The target is a metal-sensitive transcriptional regulator from the Patescibacteria group, possibly just one domain of the protein. Its site is largely helical, with hydrophobic side chains set among charged ones, and runs out to the C-terminal tail.

Target sequence: MCMEHSRFERHKKTIHHINRIEGQLKVLKRYITEDKPCHDIAHLTASVAESFNALKIRTLEGFVLHELTDKKTSEKKRKEKLTKIINLYK

The starting design was a 91-residue minibinder: MEKKSKAESKELYKMAKRLFLRLFRRYRRLRRRLRRAAAGGGGSRRRRRRLRRAIRLYKKLLKSILPILYDVATDGDDAEEVDDLAKKLAR

The predicted pose of the binder on its target:
Amino acid sequence: MCMEHSRFERHKKTIHHINRIEGQLKVLKRYITEDKPCHDIAHLTASVAESFNALKIRTLEGFVLHELTDKKTSEKKRKEKLTKIINLYK
Amino acid sequence: MEKKSKAESKELYKMAKRLFLRLFRRYRRLRRRLRRAAAGGGGSRRRRRRLRRAIRLYKKLLKSILPILYDVATDGDDAEEVDDLAKKLAR
Repeated sequence: MCMEHSRFERHKKTIHHINRIEGQLKVLKRYITEDKPCHDIAHLTASVAESFNALKIRTLEGFVLHELTDKKTSEKKRKEKLTKIINLYK
Repeated sequence: MEKKSKAESKELYKMAKRLFLRLFRRYRRLRRRLRRAAAGGGGSRRRRRRLRRAIRLYKKLLKSILPILYDVATDGDDAEEVDDLAKKLAR
């Protein structure tokens, strides 16, 4: 019920985030084809990388929040999920 | 369901704390970059907005991890460490 709506809204925000990255990539491609200064290309490339790092955090947050709001999750199961997260981001 | 040794539970806490600290360092770096961008006047409005969005995401995630750290803390010393981390995040 509330969990389903919250997951839906997070997915919409994630898609918007991806759309922003797609726009950044289009501009980056244009900079390269127009032979823009290397400094400008490097700056935009770094900005795209930062955007992907933020996307990674957004998806991790969704996983963590789902774990915390699940009233049916036992202590044992929650520790299992935590172990999986830790192993994924070692 | 087997009883876990204290050493195994402490390892899990240390791993979760390491993840928190890694994310917290990134969060602090982003905040410093935003402060420099705002103070120097050289950062674009788009760059500052991207930094603010990333900072909010990191803070929200870090806040979500704190209850998990309390849950896996093995003793009072661990809990005091988590209290200190929570104070640092609130600043």

The binder's first helix lay mainly against the target's C-terminal region, including Lys79 and Ile86, while its second followed the target from Ser47 to Leu68. Nothing here was measured: all structures and effects on binding are computational predictions.

## Variant 1: A16L and T74P

With A16L and T74P together, the design ranked higher and became the best design so far. In the binder's first helix, Ala16 had only grazed the target's Leu82 and Ile86, whereas leucine settled against Leu82. Binder Arg26 also gained a hydrogen bond to the backbone of target Lys90. Loop position 74 made no lasting target contact either way. Better hydrophobic packing is a plausible cause, though neither replacement was tested alone.

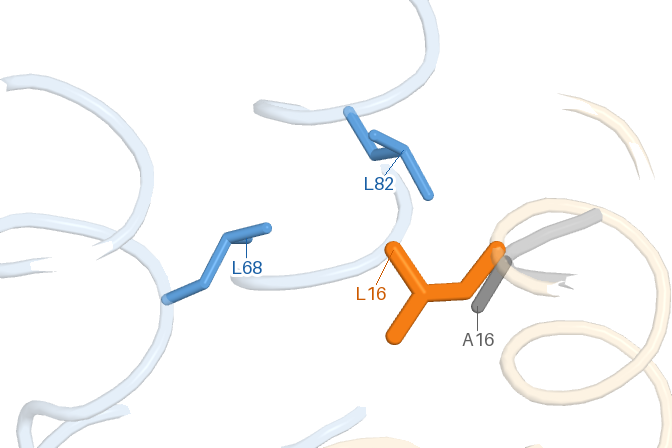
A16L beside target Leu68 and Leu82, with the old binder overlaid on the new pose; old side chains are gray, new ones orange and target residues blue. These views use one predicted model apiece and draw its polar contacts as dashes; only those that persist from model to model count as bonds in the text.

## Variant 2: R18V and I65F

Computed binding went down with R18V and I65F. Valine brushed target Ile86 as arginine had, and phenylalanine in the second helix rested on target Val64 as isoleucine had. Binder Arg22 and Ile68 even gained contacts, so the contacts do not explain the decline.

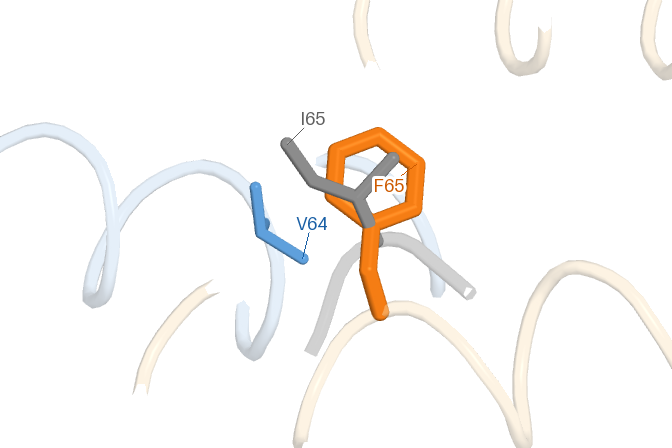
I65F beside target Val64.

## Variant 3: E11K and L57N

The pair E11K and L57N was expected to reduce affinity. Binder Glu11 had formed a salt bridge with target Lys79, which the like-charged lysine did not keep. Binder Leu57 had lain against target Ala54 and Arg58; asparagine instead hydrogen-bonded to the backbone of target Thr69, in a different binding pose. Either loss could have unsettled the original arrangement.

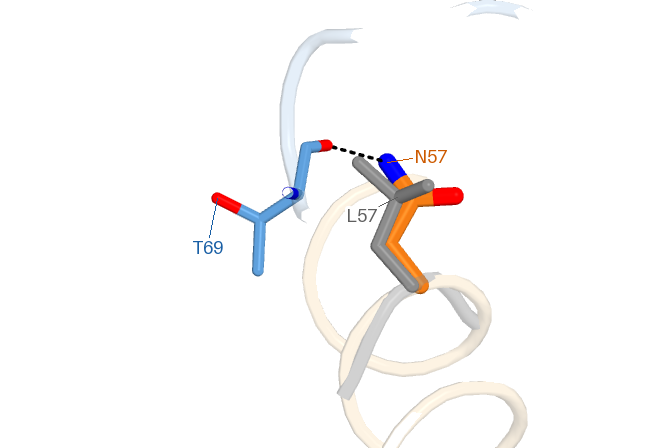
L57N and target Thr69, with the old binder overlaid on the new pose.

## Variant 4: L61W

L61W ranked far lower. In the second helix, Leu61 had nestled among the target's Ile57, Leu60, Glu61 and Val64. With tryptophan, no reliable binding pose emerged, suggesting that its large rings did not fit the space.

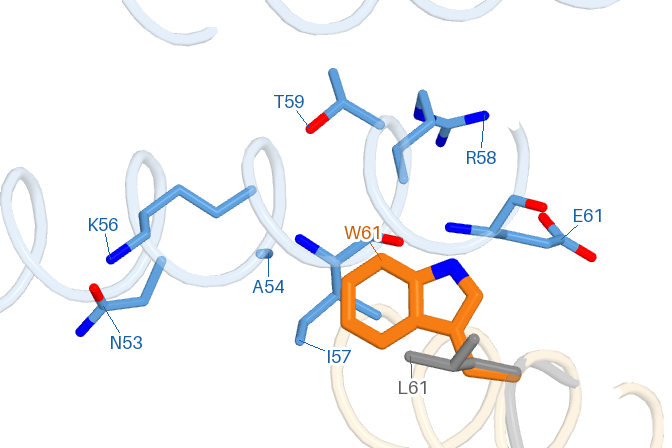
L61W overlaid on the earlier design's pose, near target Ala54, Ile57, Arg58 and Glu61.

## Variant 5: R53N

Replacement R53N lowered computed binding. Binder Arg53 had rested against target Arg20 despite their shared positive charge. The shorter asparagine had no lasting target contact, and binder Leu12 lost touch with target Arg78. Arginines can stack against one another, and that packing may have outweighed the repulsion.

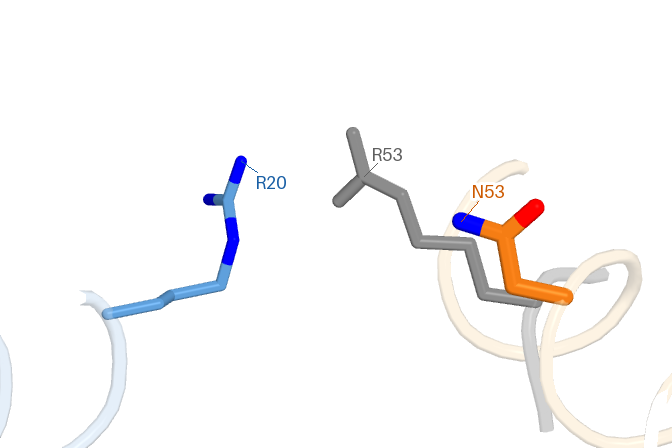
R53N beside target Arg20.

## Variant 6: S9F and E11D

Combining S9F with E11D gave a lower-ranking design. Binder Ser9 had hydrogen-bonded to target Glu75, while phenylalanine found no steady partner. Aspartate kept Glu11's salt bridge to target Lys79 but lost the accompanying packing, and binder Leu12 again parted from target Arg78. The cost could not be assigned to one replacement.

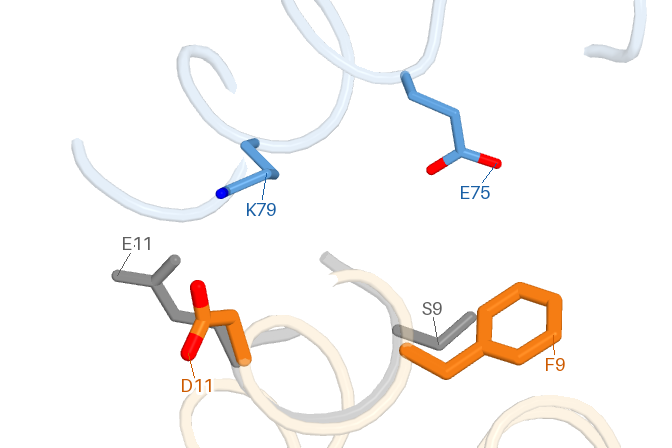
S9F and E11D with target Glu75 and Lys79.

## Variant 7: L12F

Computed binding rose sharply with L12F, which was carried forward. Leu12, in the first helix, had leaned on target Arg78; phenylalanine reached the target's Leu68, Arg78, Lys79 and Leu82. Its ring probably filled a hollow lined by leucines and the hydrocarbon stems of the basic residues, more than offsetting the lost contact between binder Leu61 and target Val64.

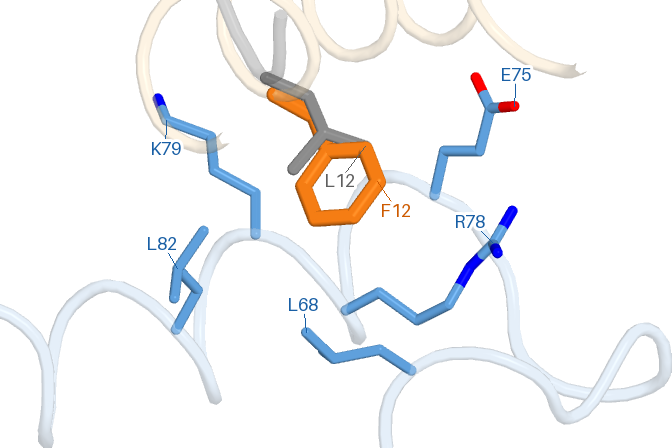
L12F among target Leu68, Glu75, Arg78, Lys79 and Leu82.

## Variant 8: L57Y

L57Y was expected to reduce affinity greatly. Binder Leu57 had fitted against target Ala54 and Arg58, but the tyrosine variant could not be placed on the target with confidence. This spot seemed to suit a medium-sized hydrophobic side chain, with little room for a ring.

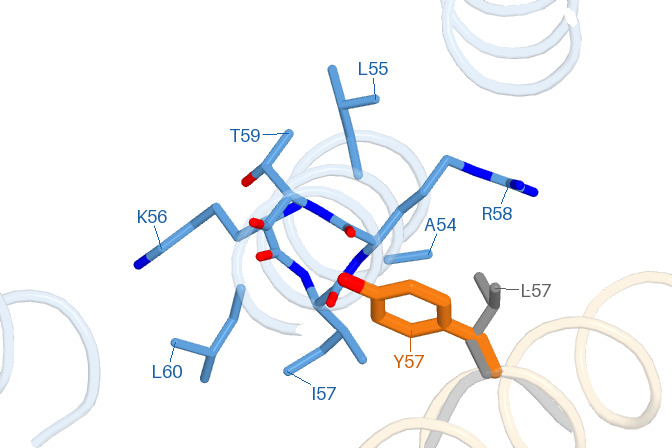
L57Y overlaid on the earlier design's pose, near target Ala54, Ile57 and Arg58.

## Variant 9: R18I

R18I ranked higher and became the best design so far. Binder Arg18 had by then no persistent target contact, and isoleucine only skimmed target Ile86. Nearby, binder Leu19 and Leu23 gained contact with target Leu60, and binder Arg22 hydrogen-bonded to the Ile86 backbone. The benefit may therefore have been indirect, through the seating of the first helix.

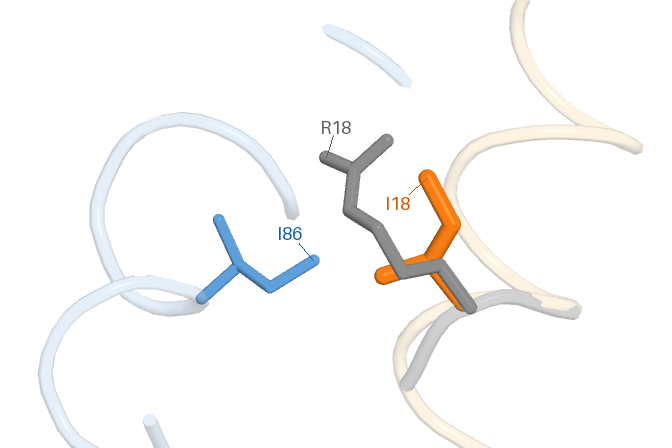
R18I beside target Ile86.

## Variant 10: M15L and D71Q

Computed binding fell with M15L and D71Q. Binder Met15 had stretched across the target's Lys79, Leu82, Thr83 and Ile86, of which the branched leucine kept only Leu82. Glutamine lost Asp71's faint contact with target Lys71. Binder Ile18 drew closer to target Ile86, but binder Ile68 and Val72 lost contacts. Methionine's flexible reach was probably missed, although the pairing left this unproven.

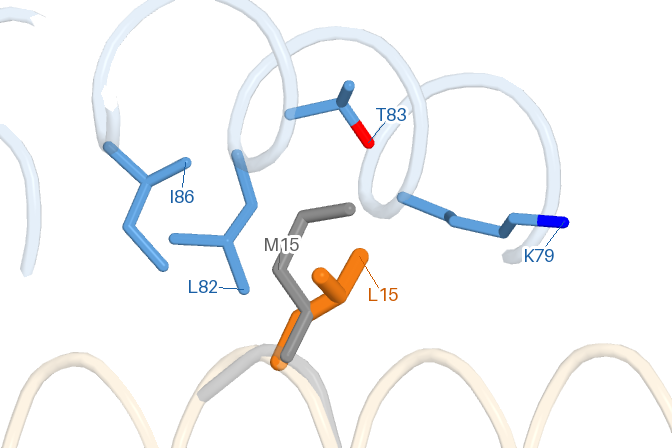
M15L among target Lys79, Leu82, Thr83 and Ile86.

## Variant 11: R26K and I68A

The variant carrying R26K and I68A ranked lower. Binder Arg26 had lain against target Tyr89 and hydrogen-bonded to the backbones of Tyr89 and Lys90; lysine retained only the Lys90 bond. Binder Ile68 had covered target Leu68 and Thr69, whereas alanine just reached Thr69. Binder Met15, Leu19 and Arg53 also lost contacts, consistent with a general loosening.

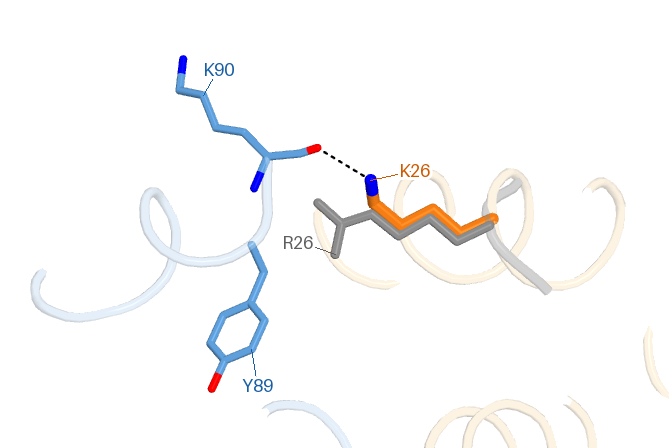
R26K beside target Tyr89 and Lys90.

## Variant 12: L23Q and K60R

Together, L23Q and K60R were expected to enhance affinity, and both were kept. Binder position 23 exchanged packing against target Leu60 for a hydrogen bond to the backbone of target Tyr89. Binder Leu19 gained contact with Tyr89, while binder Arg26 let go of it. Binder Arg60 preserved lysine's packing and salt bridge with target Glu61, now lying near the target's like-charged Arg58 rather than Lys13. The rearranged grip on the tail may have helped, but the replacements were not separated.

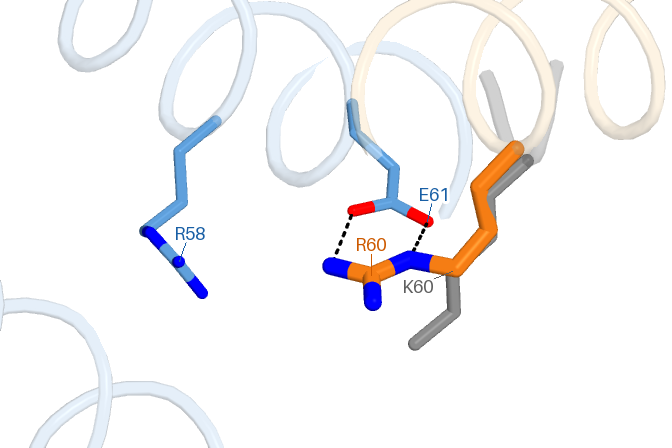
K60R with target Arg58 and Glu61.

## Variant 13: I18L

I18L left computed binding essentially unchanged and was not adopted. Both side chains only brushed target Ile86, though binder Arg22 lost its hydrogen bond to that residue's backbone. At this edge of the interface, the two hydrophobic shapes seemed interchangeable.

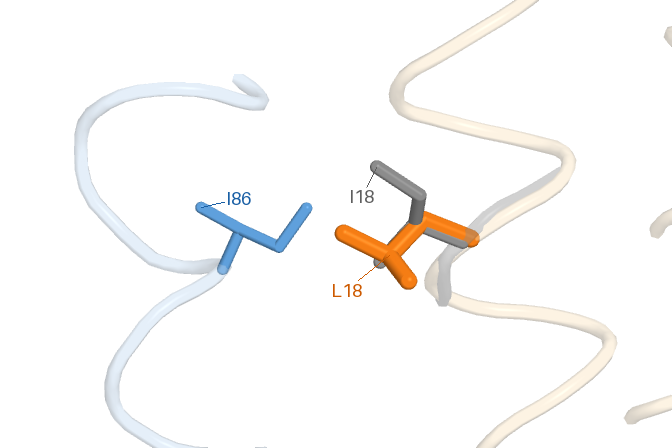
I18L beside target Ile86.

## Variant 14: S64A

With S64A the design ranked about level, so serine stayed. Binder Ser64 had lightly touched the target's Glu61, Val64 and Leu65, while alanine sat against Leu65. The hydroxyl apparently contributed little.

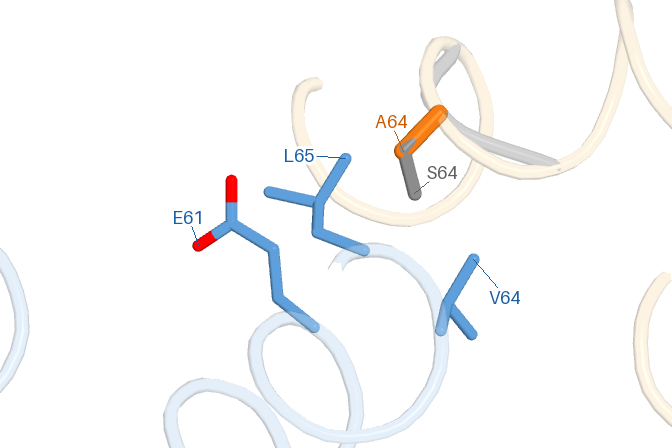
S64A near target Glu61, Val64 and Leu65.

## Variant 15: L16R

L16R sent computed binding steeply down. Arginine still touched target Leu82, as leucine had, but binder Phe12 lost target Leu68 and Arg78, and binder Glu8 lost target Lys76. A long, charged side chain in this hydrophobic cluster probably disturbed the neighbouring ring, which a new contact between binder Gln23 and target Leu60 did not make up for.

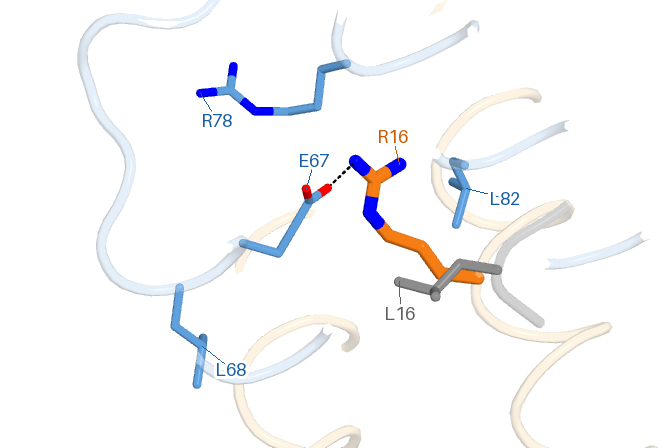
L16R among target Glu67, Leu68, Arg78 and Leu82.

## Variant 16: D71W

D71W made no appreciable difference to predicted affinity and was set aside. In the second helix, Asp71 had formed a salt bridge with target Lys71 while sitting near the like-charged target Glu75. Tryptophan lay against target Arg78 instead, and binder Glu8 lost target Lys76. The gains and losses may have cancelled.

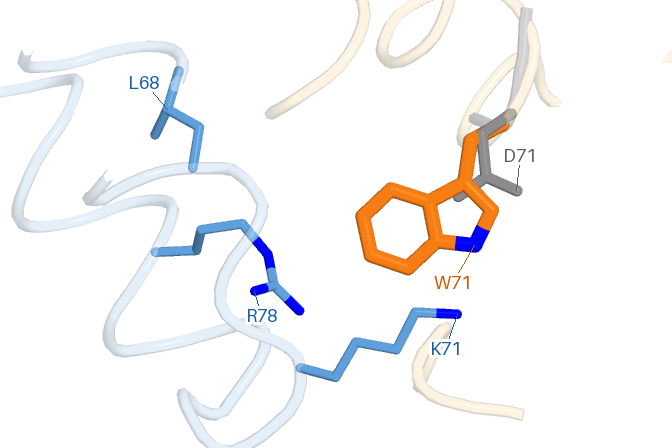
D71W near target Leu68, Lys71 and Arg78.

## Variant 17: R22K and I65A

A far lower ranking followed R22K and I65A. Lysine kept binder Arg22's contact with target Lys90 but not its hydrogen bond to the backbone of target Ile86. Alanine scarcely reached target Val64, which binder Ile65 had covered. New contacts from binder Leu16, Gln23 and Leu61 did not compensate. Since I18L had lost the same hydrogen bond at no clear cost, the missing isoleucine bulk may have mattered more, though this was not isolated.

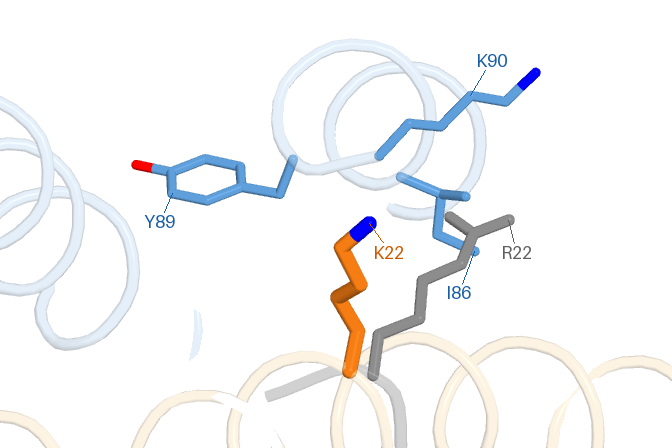
R22K near target Ile86, Tyr89 and Lys90.

## Variant 18: L57E and L61I

L57E with L61I was expected to reduce affinity substantially. Glutamate formed a salt bridge with target Arg58, but gave up leucine's contact with target Ala54 and came near the negatively charged target Glu61. Isoleucine retained binder Leu61's partners and added target Val64. The contacts pointed more toward position 57, where a salt bridge seemed a poor trade for hydrophobic fit, but isoleucine's different branching could also have contributed.

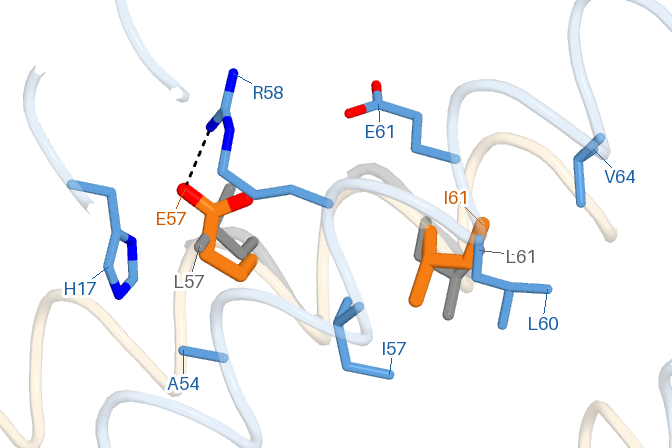
L57E and L61I near target Ala54, Ile57, Arg58, Leu60, Glu61 and Val64.

## Variant 19: E8V

Computed binding held steady with E8V, and glutamate was retained. Both side chains rested against target Lys76, suggesting that this contact early in the first helix did not depend on charge.

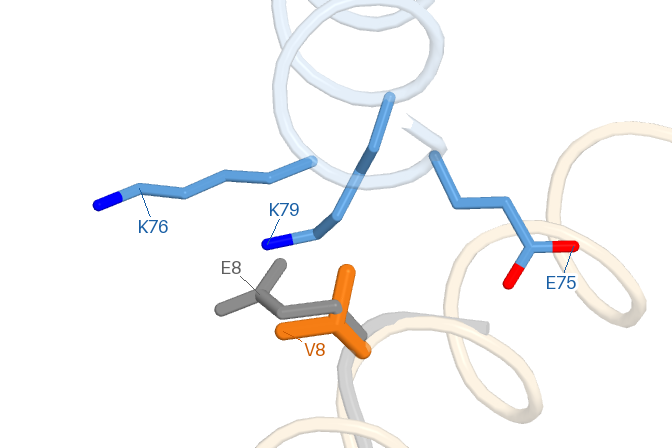
E8V near target Glu75, Lys76 and Lys79.

## What this target wants from a binder

The best design overall was variant 12, which carried L12F, A16L, R18I, L23Q, K60R and T74P. It ranked far above the start, with a confidently predicted interface.

Final sequence: MEKKSKAESKEFYKMLKILFLRQFRRYRRLRRRLRRAAAGGGGSRRRRRRLRRAIRLYKRLLKSILPILYDVAPDGDDAEEVDDLAKKLAR

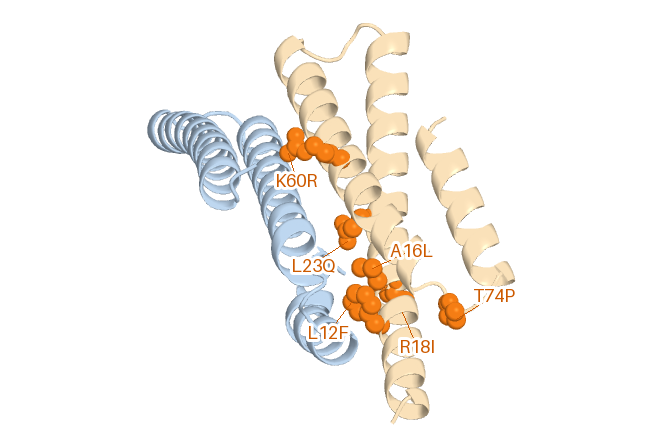
The final complex, with the target pale blue, the binder pale orange and side chains that differ from the start as orange spheres.

On the binder's first helix, the predictions favored a hydrophobic cluster around target Leu82: an aromatic ring at 12, leucine at 16 and probably methionine at 15. Isoleucine or leucine served at 18. Toward the target's tail, binder Arg22, Gln23 and Arg26 supplied hydrogen bonds to the backbone, though their individual worth remained uncertain.

On the second helix, the predictions favored leucines at 57 and 61 against the target's Ala54 to Glu61 stretch, and arginine at 53 against target Arg20. Paired replacements gave weaker support for isoleucines at 65 and 68, and for arginine at 60 facing target Glu61. Binder positions 8, 64 and 71 each tolerated the single replacement tried alone.

The clearest things to avoid, by these predictions, were large rings at binder positions 57 and 61 and arginine at 16. Variants with polar residues at 57, or with shortened side chains at 53, 65 or 68, also ranked lower.